Researcher: The target is an ester cyclase from Actinomycetes.

Target sequence: MTDIDSTTNADLEAFMHRFYTEFWNTGNVAAADDMIAEDLIHEFPPGWPTGREGFKKLVLTWRDAFPDLHEHVEFVMADGNRVLSRFRLTGTHQGNFYGIAPTGRSIDIHGVDVARLEDGKIVEYFYHEDTFGLFRQLGAFPEDYGSVAGTAVTSDEQSVTPR

Starting binder: MKELIEAMKRVRDRLERNGDMDPNDRKNLSDILKKFEEAAERMDNARDGGEYAAAYLEADKYFRFFVMFVSLVLERKAERS

This is the structural model for those sequences.
Amino acid sequence: MTDIDSTTNADLEAFMHRFYTEFWNTGNVAAADDMIAEDLIHEFPPGWPTGREGFKKLVLTWRDAFPDLHEHVEFVMADGNRVLSRFRLTGTHQGNFYGIAPTGRSIDIHGVDVARLEDGKIVEYFYHEDTFGLFRQLGAFPEDYGSVAGTAVTSDEQSVTPR
Amino acid sequence: MKELIEAMKRVRDRLERNGDMDPNDRKNLSDILKKFEEAAERMDNARDGGEYAAAYLEADKYFRFFVMFVSLVLERKAERS
């Protein structure tokens, strides 16, 4: 038995479960400071905040739209300093999501992420999820943005901060 | 994919007509659309399931980038109001 392999894998798996329970499933963006590197490597479109702050915005965007958002971890696998997680994402569309007014519809999609950890923090994060399936479940496609986004986002009372 | 690409282009055209995009926004959105179209073409031309799956994941990524980018454009418009 190699103590390093066994201990490291269990510690990484526990870290990822905590990442979902303390950050994603609660929206506690302060937890991100303890778990995610400031200069996180992750791909965002132009104009999106980079690094840890970009990831905080992403989580808040999702939780504002789906207050009951829940990431169900199906399994976690560690190898060296990398961890793969298979997840199922569920929620009810009750807030503005990327300019789409709440539909009241439920989502249930699968995804996979891979994280690289250094010094107890995520330094690189990569994921794939079923974005096409998500929008199909909402009954919303890009063409619908024009009518919904113009209505939902222009209210003076609407803010860019989470509700 | 053809119908989705056309819908995405209609969104772009609406943003343009409404004056919601500056020249940098136009360039970025065009780049995102081009990447999506290229991935969709690779899906159509895939010779096996591996090539198809890789292209599908890339198309899904750039569709996600499209919706995120449009959201940023609309956020800036709302902030000016």

Modeller: All structures and binding effects here are predicted rather than measured.

Researcher: What does N28D+K61L+E75A do to the binder?

Modeller: It is expected to hurt. In helix 3, K61 and E75 lose their salt bridges to the target's E43 and K57, and the pose shifts. D28 stays against the target's P46. The lost charge pairs are the likely cost, and the starting design remains the current lead.

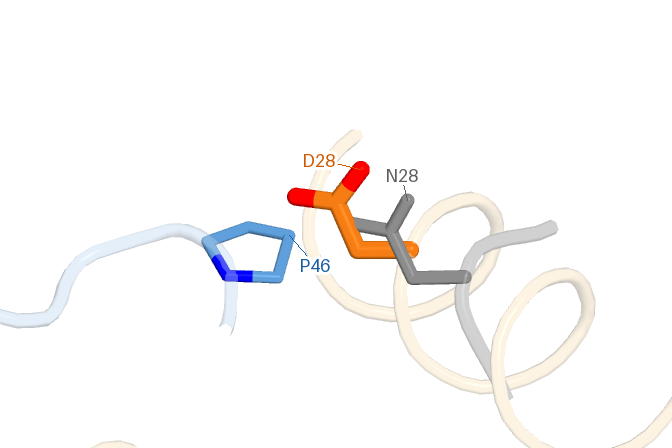
N28D beside the target's P46, with the old side chain gray, the new one orange and target residues blue. Dashes in these pictures mark polar contacts in a single prediction; some don't hold up in repeat predictions, and the text doesn't count them.

Researcher: And E3K+L57I+S71G?

Modeller: This variant is expected to help and becomes the current lead. K3 in helix 1 reaches the target's P142, where E3 has no stable contact. I57 and G71 ease away from the target's H128 and Y98. The new contact may contribute, but no substitution is isolated.

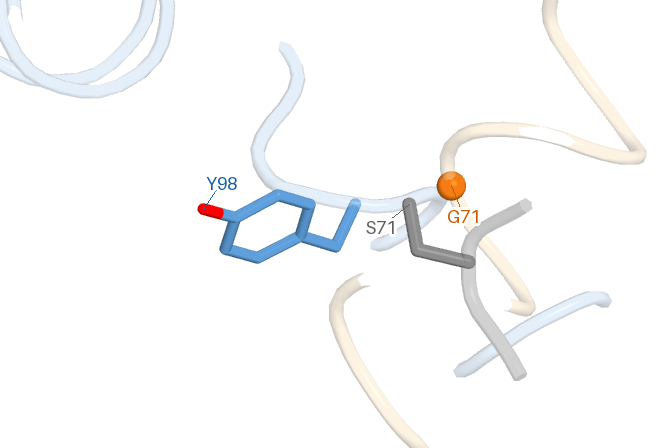
S71G near the target's Y98.

Researcher: Building on that, V11I+Y56F+V67I?

Modeller: It is expected to hurt, so none carries forward. I11 loses the target's G146 and A149, and I67 loses Y145, while F56 keeps F132. The binder's D60 also loses its hydrogen bond to the target's T131 backbone. Added bulk may disturb how the helices sit.

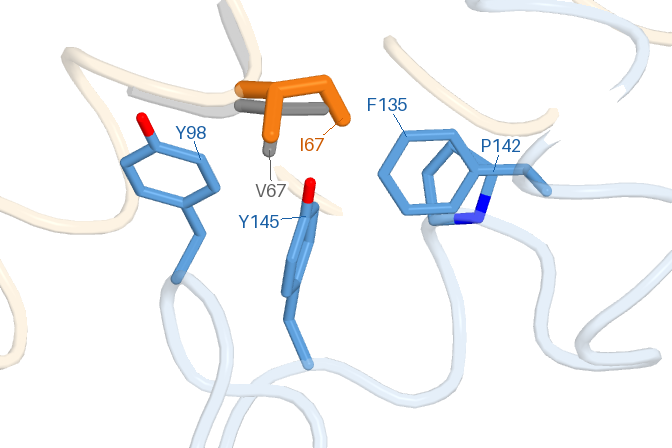
V67I among the target's Y98, F135, P142 and Y145.

Researcher: What about L4F+I57T+A59D?

Modeller: These are expected to hurt too. F4 keeps the target's F132 and P142 but loses F141. Binder positions 57 and 59 still only graze the target, though D59 puts a charge near its F132 ring, plausibly a poor match.

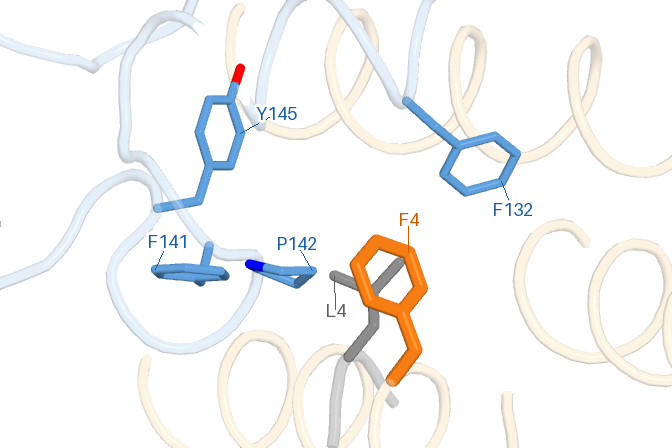
L4F beside the target's F132, F141, P142 and Y145.

Researcher: Next, D60E+F65P+L72H?

Modeller: Expect it to hurt badly. P65 gives up most of phenylalanine's contact with the target's E43, F44 and P45, and proline probably distorts helix 3. E60 bonds to target backbone but brings its negative charge near D130. H72 bonds to the target's G47 backbone yet loses W48, and the binder's K61 salt bridge disappears.

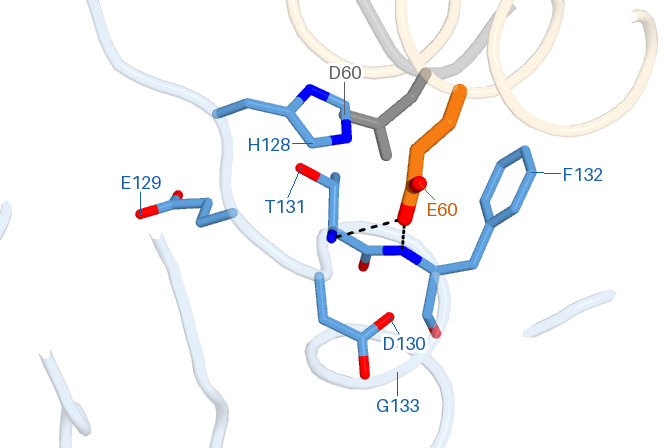
D60E beside the target's H128 through G133.

Researcher: How does L4Y+R14N+F65Y fare?

Modeller: It is expected to make little difference, so the current lead stays. Y4 trades the target's P142 for a hydrogen bond to R136. Y65 keeps its ring contacts and bonds to the target's E43 backbone. N14 loses arginine's bonds to the target's G146 and A149 backbone. Gains and losses may cancel.

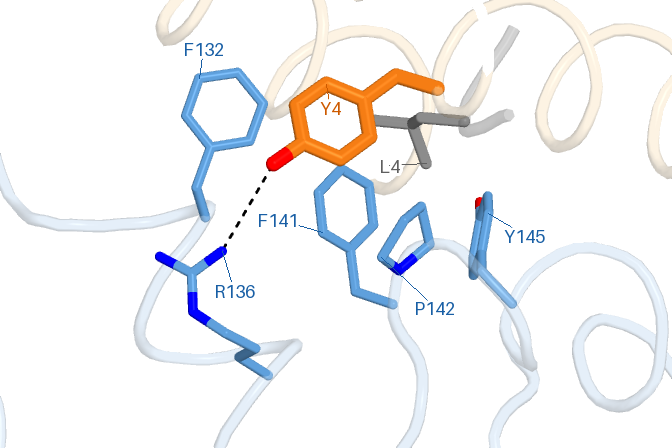
L4Y with the target's F132, R136, F141, P142 and Y145.

Researcher: And R64P+F65R+M68K?

Modeller: That is expected to hurt severely, and no reliable binding arrangement emerges. In the current lead, these residues meet the target's Y127, T131, E43 to P45, W48 and Y98. A mid-helix proline and positive charges facing largely nonpolar surface are all plausible causes.

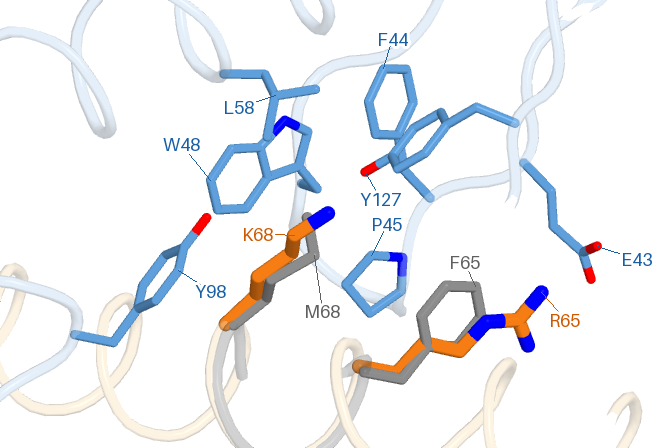
M68K and F65R, with the variant laid onto the earlier design's pose, near the target's E43 to P45, W48 and Y98.

Researcher: What happens with F36W+F65H+M68I?

Modeller: The combination is expected to hurt. W36 in helix 2 and I68 keep their target partners, but H65 holds only P45, losing E43 and F44. The smaller, more polar ring may cover that loop poorly. The binder's D60 also approaches the target's like-charged D130.

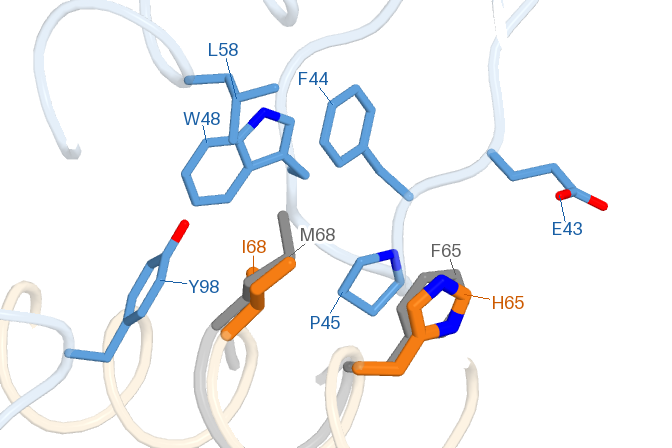
M68I and F65H with the target's E43, F44, P45, W48, L58 and Y98.

Researcher: Then R10Q+F65Y+V67K?

Modeller: It is expected to hurt a great deal. K67 gains a salt bridge to the target's E129 but sits against Y98 and F135, where burying a charge is probably costly. Q10 loses arginine's bond to the target's E143 backbone, and the binder's R14 and D60 each lose a backbone bond. Y65 keeps its ring contacts and appears in an earlier neutral variant, making it a weaker suspect.

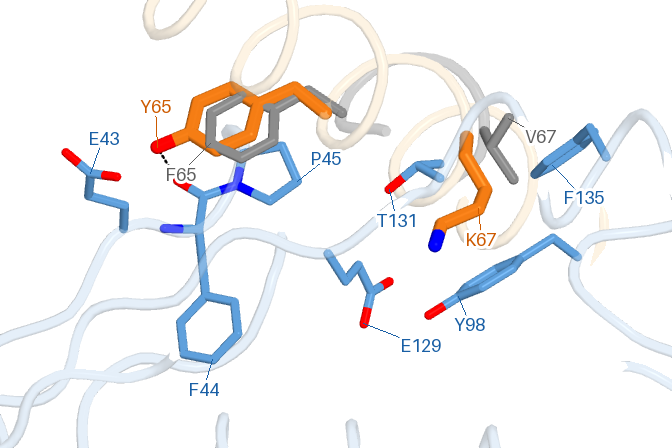
V67K and F65Y with the target's E43 to P45, Y98, E129, T131 and F135.

Researcher: What of L4M+V11A+F66L?

Modeller: This one is expected to hurt. A11 leaves the target's Y145, G146 and A149 for P142 and E143. L66 moves from the target's Y145 to P142, and M4 loses P142. The smaller side chains at 11 and 66 seem to leave the target's Y145 less well covered.

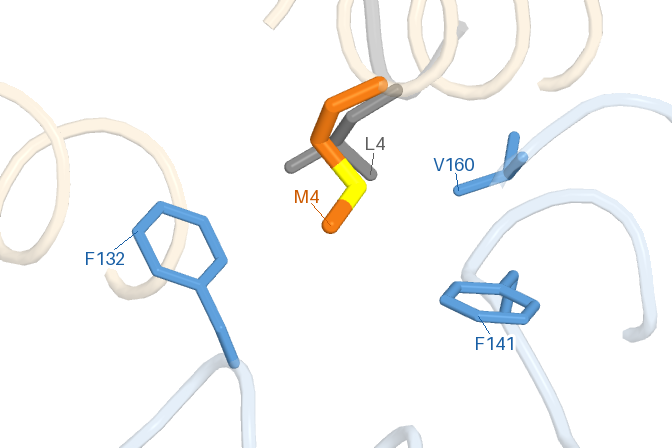
L4M near the target's F132, F141 and V160, with the old binder laid onto the new pose.

Researcher: And R14A+R64H+V67I?

Modeller: Again, it is expected to hurt. A14 cannot make arginine's bonds to target backbone, and H64 stays against the target's Y127 but loses the T131 hydrogen bond. I67 keeps valine's partners this time, so the contacts don't show whether it shares the blame.

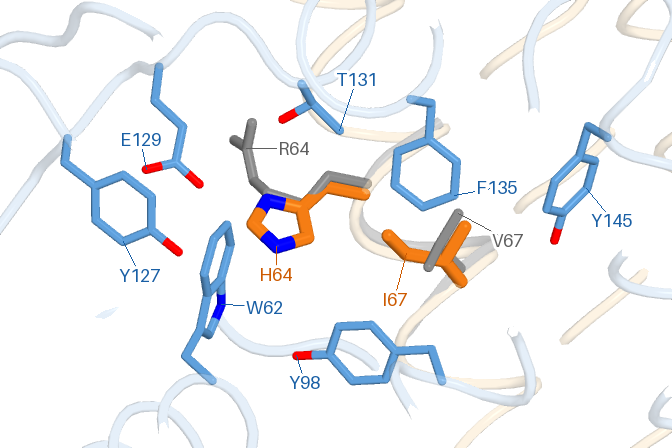
V67I and R64H with the target's W62, Y98, Y127, E129, T131, F135 and Y145.

Researcher: How about V11Y+Y56W+M68F?

Modeller: Together they are expected to hurt. F68 extends methionine's contacts to the target's F44 and L58, but Y11 and W56 lose steady contact altogether, perhaps being too bulky. The binder's D60 also loses its bond to the target's T131 backbone.

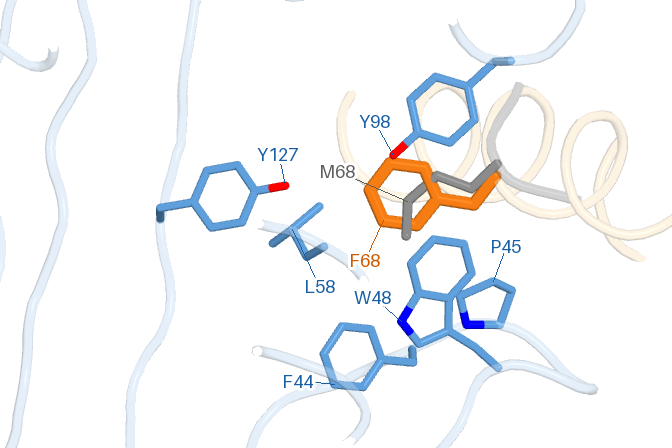
M68F among the target's F44, P45, W48, L58, Y98 and Y127.

Researcher: What does L4Y+F63L+R64I give?

Modeller: The expected effect is about neutral, leaving the current lead in place. Y4 keeps leucine's partners, and L63 swaps the target's Y145 for F141. I64 replaces arginine's Y127 contact and T131 hydrogen bond with nonpolar contact against the target's T131 and F135, which may compensate.

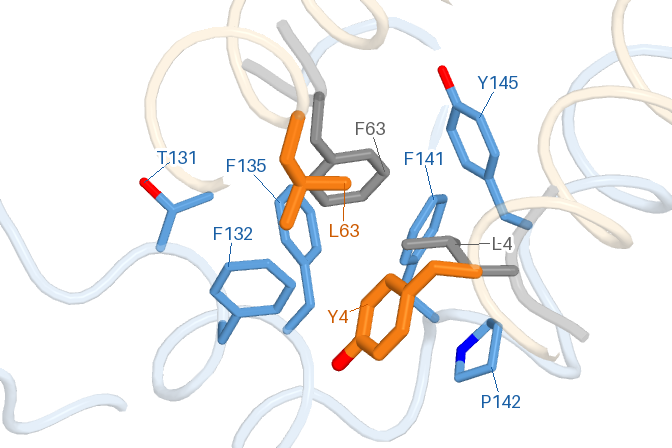
F63L and L4Y with the target's T131, F132, F135, F141, P142 and Y145.

Researcher: And K3I+L74S+E75R?

Modeller: They are expected to hurt substantially. I3 loses the target's P142, and S74, like leucine, only brushes the target. R75 breaks the salt bridge to the target's K57, and the reversed charge may repel it.

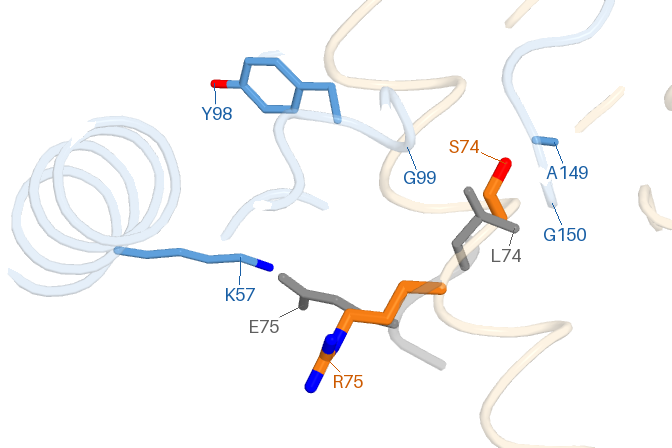
L74S and E75R near the target's K57, Y98, G99, A149 and G150.

Researcher: What about V11I+D60Q+V67A?

Modeller: This variant is expected to help, and all its substitutions carry forward. Q60 hydrogen-bonds to the target's E129, T131 and F132 backbone, without a negative charge beside D130. A67 loses the target's Y145 but keeps Y98 and F135. I11 retains the target's Y145, G146 and A149, as it fails to do alongside I67. Alanine may let the helices settle closer, though the credit cannot be divided.

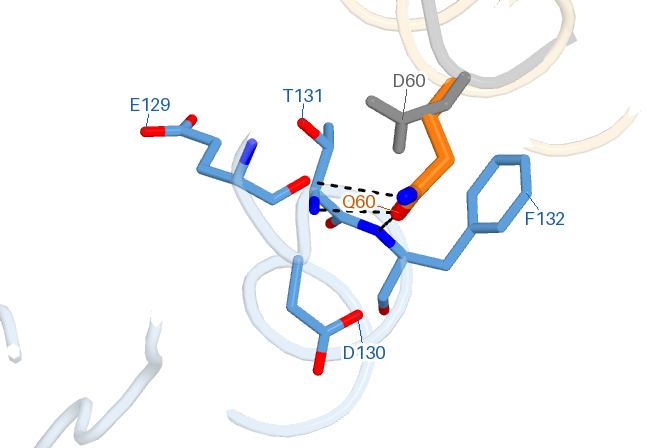
D60Q beside the target's E129, D130, T131 and F132.

Researcher: Which design is best overall?

Modeller: The one carrying E3K+V11I+L57I+D60Q+V67A+S71G, predicted to bind far better than the start, with a confidently modelled interface.

Final binder: MKKLIEAMKRIRDRLERNGDMDPNDRKNLSDILKKFEEAAERMDNARDGGEYAAAYIEAQKYFRFFAMFVGLVLERKAERS

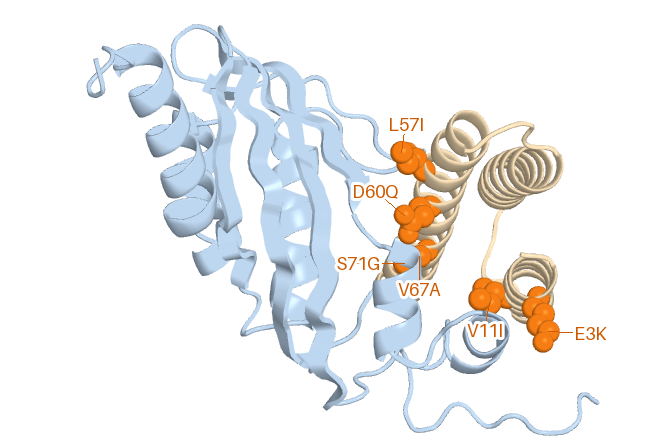
The final complex, with the target pale blue, the binder pale orange and side chains that differ from the start as orange spheres.

Researcher: So what does this target want from a binder?

Modeller: The predictions favor an intact helix 3 presenting nonpolar side chains: phenylalanine or leucine at 63 against the target's F132 and F135, phenylalanine or tyrosine at 65 over E43 to P45, and M68 and L72 against W48. Binder position 67 appears to suit a small residue, and 60 a neutral hydrogen-bonding one. The binder's K61 and E75 supply complementary charges for the target's E43 and K57.

In helix 1, they favor leucine or tyrosine at 4 and valine or isoleucine at 11, facing the target's F141 to A149, with K3 and R10 reaching its P142 and E143. Since substitutions always come in groups, these preferences are inferences. The predictions argue against prolines in helix 3, positive charges at 65, 67 or 68, bulky rings at 11, and breaking the salt bridges.